The starting design is an 80-residue minibinder set against an SHSP (small heat shock protein) domain-containing protein from Acidimicrobiales, of which the sequence shown may be one domain.

Target: MAQDIHTGDPQPVPLNVYETTDAVVVVAPLPGVMAEDVDVRVTEGRLEISARMRTPAPKDYIIHEWHYGPWERSIDLPHGFGGEARASFGNGQLAISVRRGEGGGRGDVTVASAGPGL

Starting design: SWEDMSVEELKEMLKDYVAQLKDQLEQLPDSEGNRQFRAYAEFMIELAEELLKEGNATKEQLEWFLDQLQFVMEMIEEMS

Binder helix 2 lies across target strands, with Tyr40 and Phe43 packed against them and Glu46 and Glu50 paired with arginines. The binder's Glu54 meets a target loop, while helix 3 brings in Trp64, Gln68 and Phe71. All structures and binding changes here are computed, not measured. Each design is compared with the baseline, the best design so far.

## Design 1: F43W

The predicted consequence of F43W is greatly weakened binding. Binder Phe43, in helix 2, rests on the target's Arg86, Ala87, Ser88, Ala95 and Ser97. With tryptophan, no reliable pose emerges, perhaps because the double ring is too large for this surface.

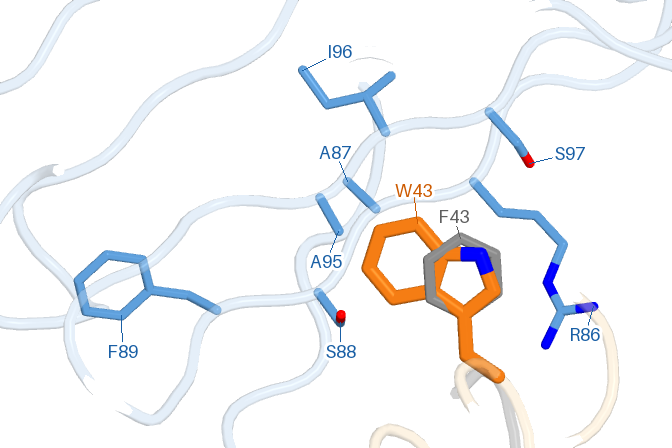
F43W laid onto the earlier pose near target Arg86, Ser88 and Ser97, with the old side chain gray, the new one orange and target residues blue. Only one of the repeated predictions is pictured each time, with dashes for its possible hydrogen bonds; only those that persist from model to model count as bonds in the text.

## Design 2: Y40F + E60Y

On this prediction, Y40F + E60Y would make binding much weaker. Binder Tyr40 packs against target Ser88 to Gly90 and Ala112 to Ala114, while Glu60 in helix 3 only grazes target Asn16. The variant cannot be placed confidently, and either the lost hydroxyl or the added ring could be responsible.

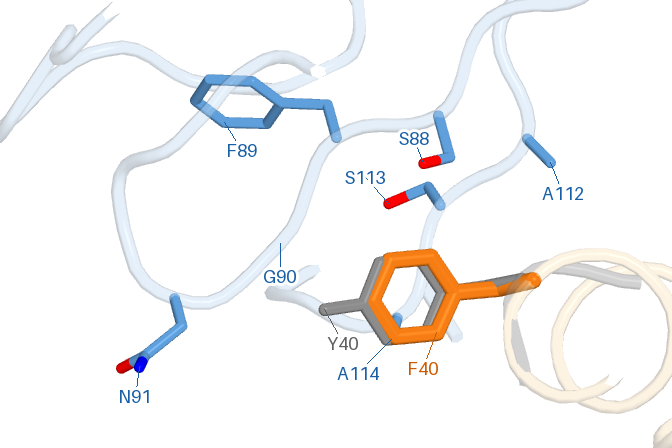
Y40F with target Ser88 to Asn91 and Ala112 to Ala114.

## Design 3: Q36F

Q36F, when placed in the baseline, shifts predicted binding very unfavorably. Binder Gln36, in helix 2, brushes the target's Ala112 and Ser113. Phenylalanine leaves the pose uncertain, suggesting that this loop accommodates a flexible polar side chain better than a rigid ring.

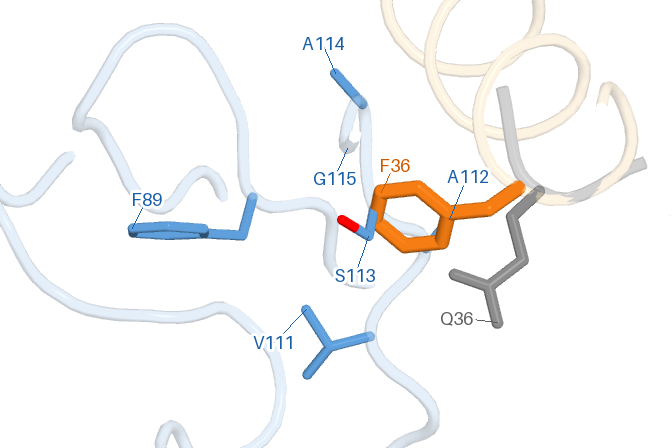
Q36F laid onto the earlier pose beside target Val111 to Gly115.

## Design 4: E54K + W64Y

The binder is changed by E54K + W64Y, and severe impairment of predicted binding follows. Binder Glu54 hydrogen-bonds to target Thr21, and Trp64 covers target Val27 and Gln93, hydrogen-bonding to the latter. One swap reverses a charge and the other shrinks a ring. With no dependable pose, their effects cannot be separated.

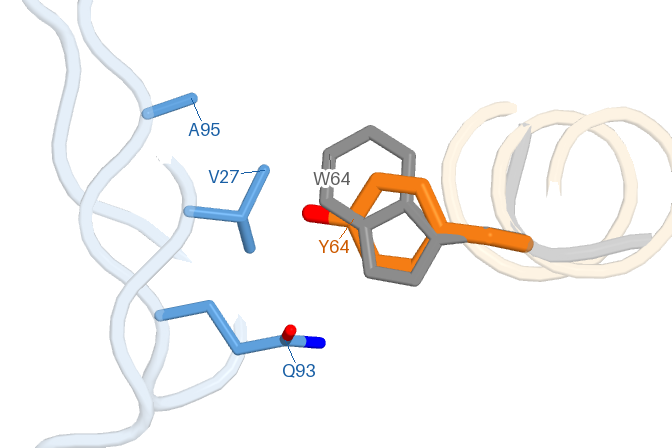
W64Y laid onto the earlier pose near target Val27, Gln93 and Ala95.

## Design 5: F43H + Q61D

Checked computationally, F43H + Q61D looks like a wash. Binder His43 keeps much of phenylalanine's packing and adds hydrogen bonds to target Ser88 and Ser97, so a small polar ring seems acceptable. In helix 3, Asp61 loses glutamine's faint contact with target Tyr18. The starting design remains the baseline.

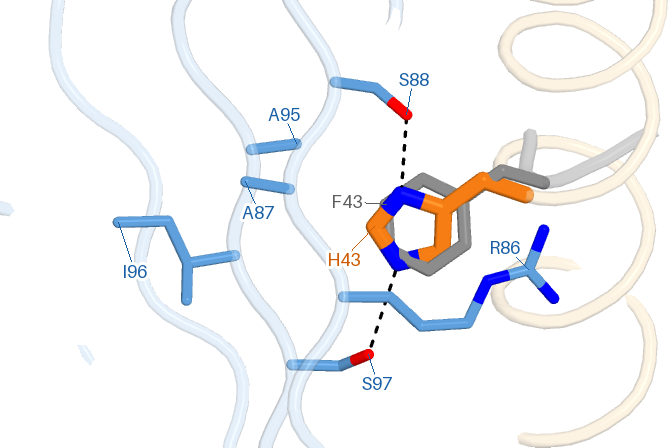
F43H with target Arg86, Ser88, Ile96 and Ser97.

## Design 6: E50M

For E50M, predicted binding improves greatly. Binder position 50 gives up its salt bridge with target Arg99 and packs against target Ala23. Binder Lys53 also pairs with target Asp22, and Phe43 and Met75 gain packing. Methionine plausibly offers a nonpolar contact while removing a negative charge near Asp22. E50M enters the baseline.

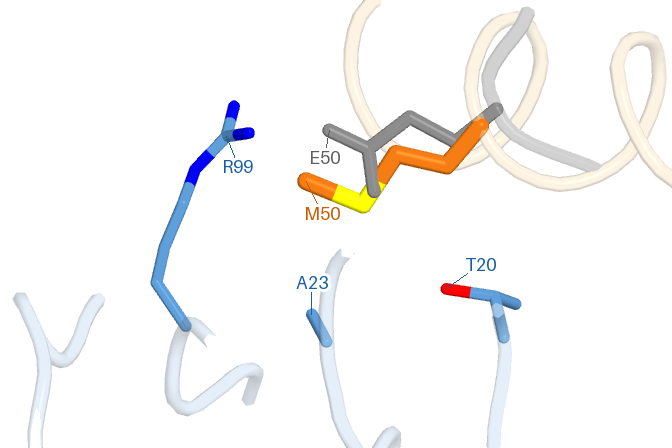
E50M with target Thr20, Ala23 and Arg99.

## Design 7: Y40R + E46K

The computed consequence of Y40R + E46K is far weaker binding, with no credible pose. The binder loses Tyr40's broad aromatic contact and Glu46's salt bridges to target Arg86 and Arg99. Lysine would probably repel those arginines, but either swap could account for the loss.

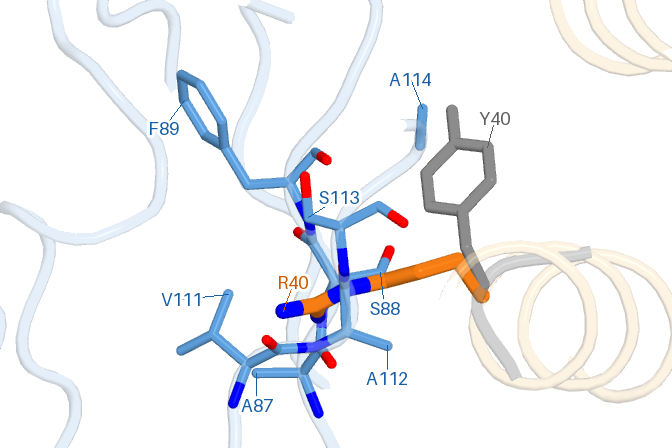
Y40R laid onto the earlier pose near target Ser88, Phe89 and Val111 to Ala114.

## Design 8: Q36E

By this prediction, Q36E would make binding stronger. Where glutamine only skims the target loop, binder Glu36 packs against Ala112 and Ser113 and hydrogen-bonds to the Ser113 backbone. A carboxylate is a good hydrogen-bond acceptor, which may secure the loop without phenylalanine's bulk. The swap is kept.

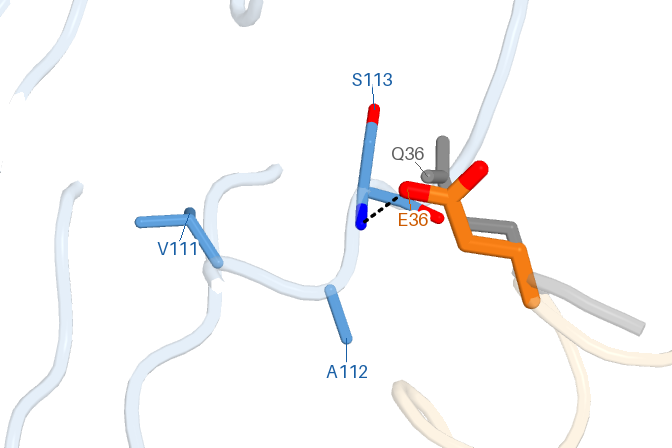
Q36E with target Val111, Ala112 and Ser113.

## Design 9: A39V + M44N

Placed in the baseline, A39V + M44N shifts modelled binding favorably. Both helix 2 positions have only marginal contacts beforehand. Now binder Val39 reaches target Ala112, and Asn44 hydrogen-bonds to target Ser88. Each seems to match its neighbor's chemistry, though neither is tested alone. Both carry forward.

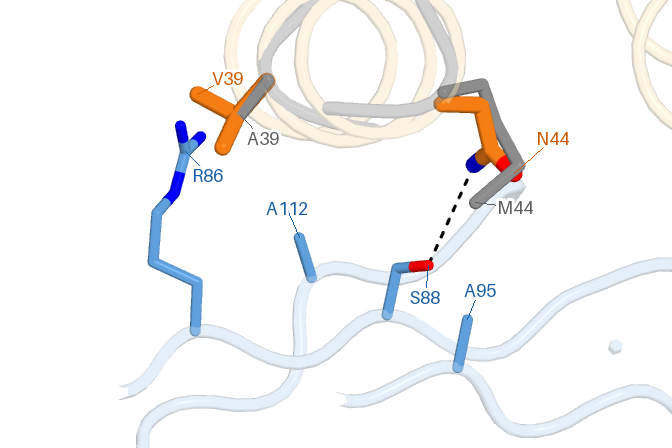
A39V + M44N with target Arg86, Ser88, Ala95 and Ala112.

## Design 10: F43I

The binder is changed by F43I, with no net effect on predicted binding. Binder Ile43 keeps contact with target Arg86 and Ser88 but loses Ala87 and Ala95 to Ser97. Apparently an aromatic ring is optional here. The baseline retains phenylalanine.

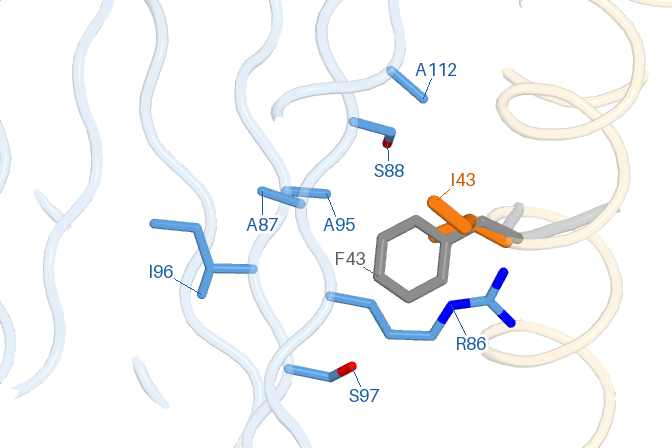
F43I with target Arg86 to Ser88 and Ala95 to Ser97.

## Design 11: F43W

Modelled in the current baseline, F43W looks like a major downgrade. Binder Phe43's packing across the target strands again gives way to an uncertain pose. Since histidine and isoleucine are tolerated, excess size is the likeliest explanation.

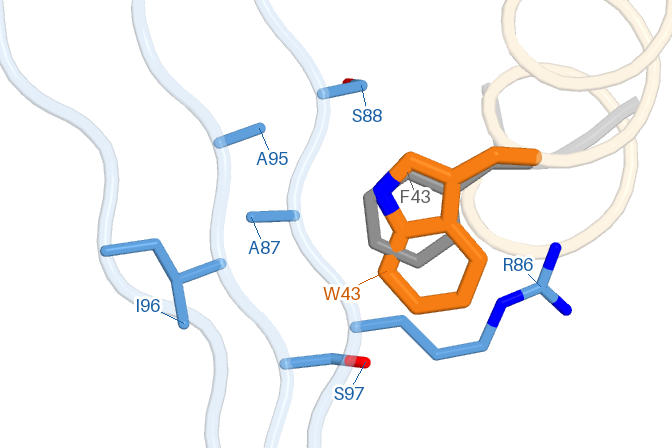
F43W with target Arg86 to Ser88 and Ala95 to Ser97.

## Design 12: G55S + M75Q

With G55S + M75Q, predicted binding improves. Binder loop position 55 has no lasting target contact before or after, and Gln75 in helix 3 packs on target Leu118 as methionine does. Binder Asp67 gains a hydrogen bond to target Asn91, but the swapped residues' own contacts do not explain the gain. Both swaps join the baseline.

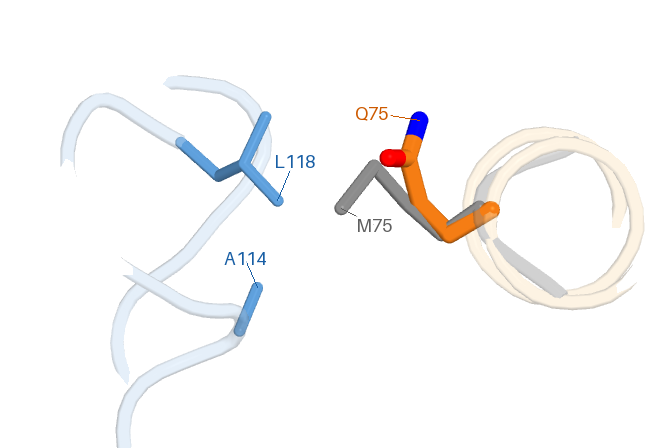
M75Q with target Ala114 and Leu118.

## Design 13: Q61L

The predicted consequence of Q61L is weakened binding. Binder position 61 packs against target Tyr18 with either side chain. Farther along helix 3, Asp67 loses its bond to target Asn91, and Gln68 trades packing on target Gln93 for a hydrogen bond. The cost may therefore be indirect.

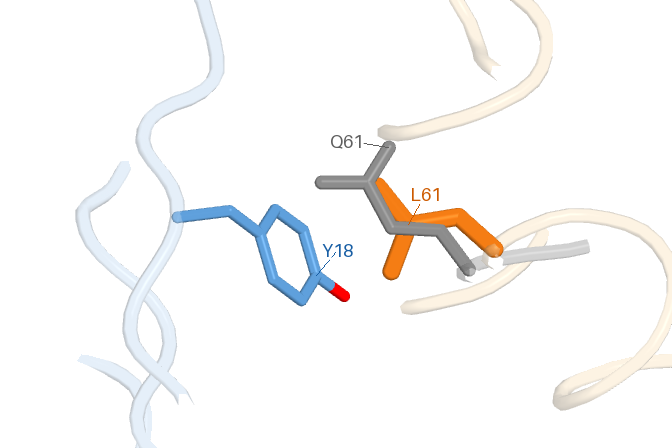
Q61L with target Tyr18.

## Design 14: E54T

On this prediction, E54T would make binding weaker. Binder Thr54 still touches target Thr20 but loses glutamate's packing and hydrogen bonds at Thr21, including the one to its backbone. Threonine is probably too short to reach. Binder Asp67 also releases target Asn91.

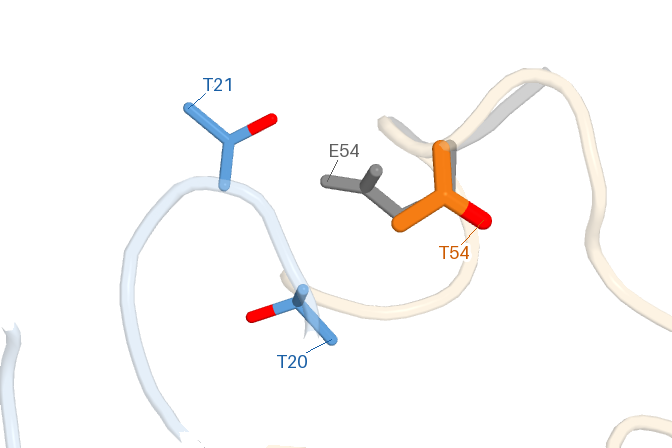
E54T with target Thr20 and Thr21.

## Design 15: Y40S + F71R

Y40S + F71R, introduced into the baseline, shifts computed binding sharply for the worse. Binder Ser40 hydrogen-bonds to target Ser88 but leaves Phe89, Gly90 and Ser113 uncovered. Arg71 hydrogen-bonds to target Asn91 but loses phenylalanine's contact with Ala114, and other helix 3 contacts disappear. The new bonds seem a poor exchange for the two rings.

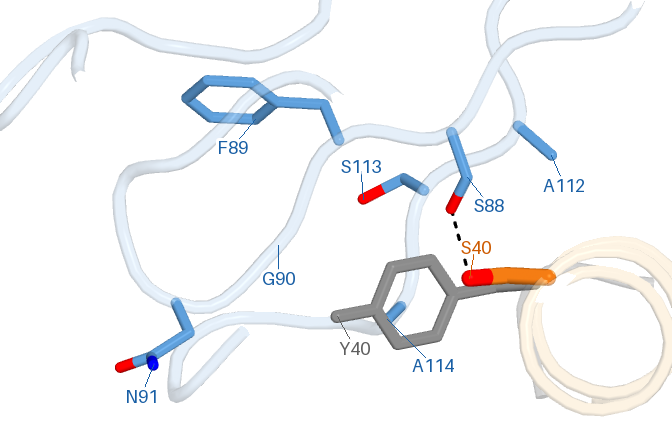
Y40S with target Ser88 to Asn91 and Ala112 to Ala114.

## Design 16: L47F + D67S

The binder is changed by L47F + D67S, and predicted binding is heavily impaired. In helix 2, Phe47 presses on target Ala95 and Ser97, which leucine only grazes, while binder Phe43 loses target Ala87 and Ser88. Binder position 67 switches its hydrogen bond from target Asn91 to Gln93. Crowding between the rings is plausible, but neither swap is isolated.

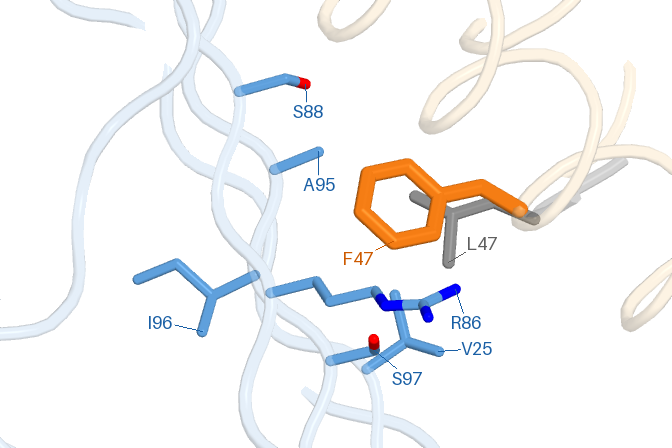
L47F with target Val25, Ser88, Ala95 and Ser97.

## Design 17: V39F + N44Q

Checked in silico, V39F + N44Q looks about even. Binder Phe39 makes less contact with target Ala112 than valine does. Gln44 hydrogen-bonds to target Ser88, which Asn44 only brushes in the current baseline. The effects may cancel, and neither swap is adopted.

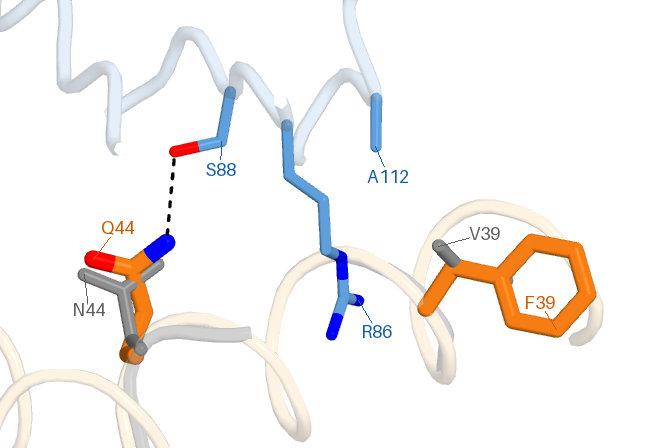
V39F + N44Q with target Arg86, Ser88 and Ala112.

## Design 18: Q68R

For Q68R, predicted binding worsens. Binder Arg68 moves glutamine's hydrogen bond from target Asn91 to Gln93. Meanwhile, binder Trp64 loses its bond to Gln93, and Asp67 its bond to Asn91. The longer side chain appears to disrupt a shared polar network.

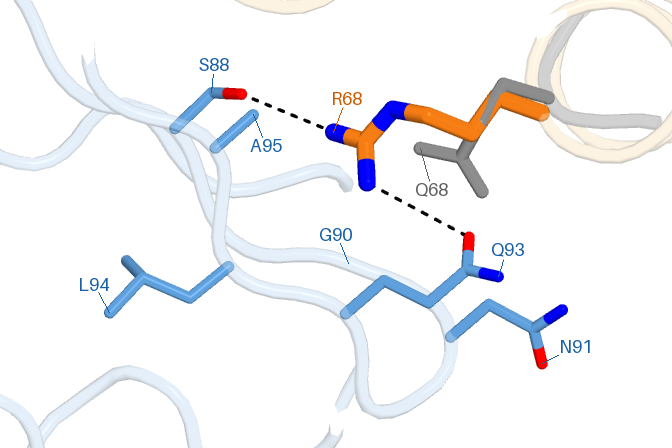
Q68R with target Gly90, Asn91 and Gln93.

## Design 19: E54Y

The modelled consequence of E54Y is greatly weakened binding. Binder Tyr54 packs on target Glu19 and Thr20 and hydrogen-bonds to the Glu19 backbone, but abandons Thr21. Binder Asp67 and Gln75 also lose contacts. As with threonine, the loss suggests that glutamate's hold on Thr21 matters.

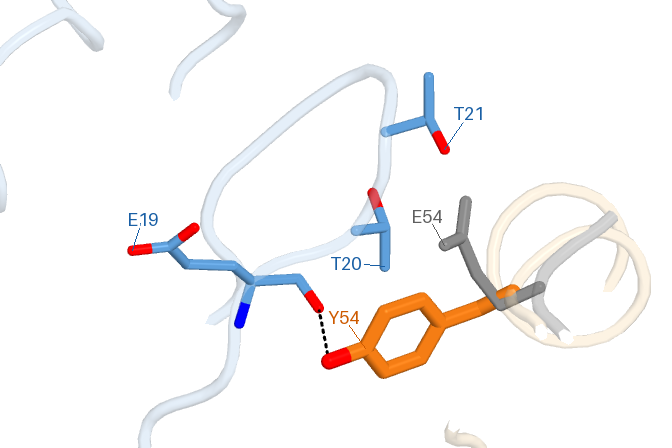
E54Y with target Glu19, Thr20 and Thr21.

## What the target wants

The best overall is design 12, carrying Q36E + A39V + M44N + E50M + G55S + M75Q. Its interface is modelled with confidence, and it is predicted to bind far better than the start.

Final design: SWEDMSVEELKEMLKDYVAQLKDQLEQLPDSEGNREFRVYAEFNIELAEMLLKESNATKEQLEWFLDQLQFVMEQIEEMS

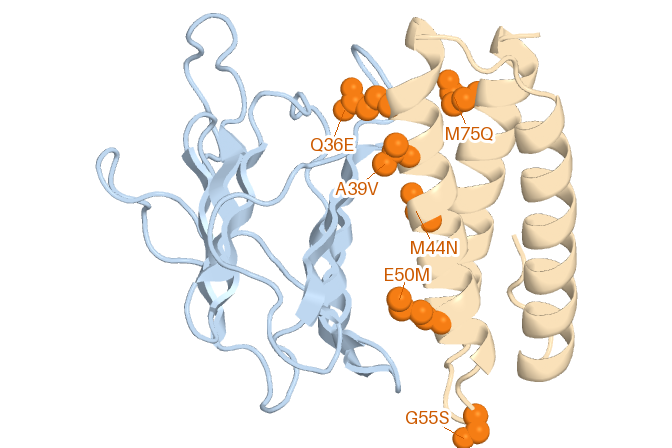
The final complex, with the target pale blue, the binder pale orange and side chains that differ from the start as orange spheres.

The predictions favor a binder whose helix 2 carries glutamate at 36 for the target's Ser113 backbone, a moderately sized side chain at 43, and methionine at 50 beside target Ala23. Binder Glu54 is preferred for reaching target Thr21. In helix 3, glutamine is favored over leucine at 61 and over arginine at 68, where it shares target Asn91 with Asp67.

The binder's Tyr40, Trp64 and Phe71 provide aromatic packing, and Glu46 complements the target's arginines. These seem worth keeping, though each is changed only alongside another swap. Val39, Asn44, Ser55 and Gln75 likewise have support only in pairs.

The predictions argue against tryptophan at binder position 43, phenylalanine at 36, and threonine or tyrosine at 54. Throughout, they favor side chains that fit without displacing their neighbors' contacts.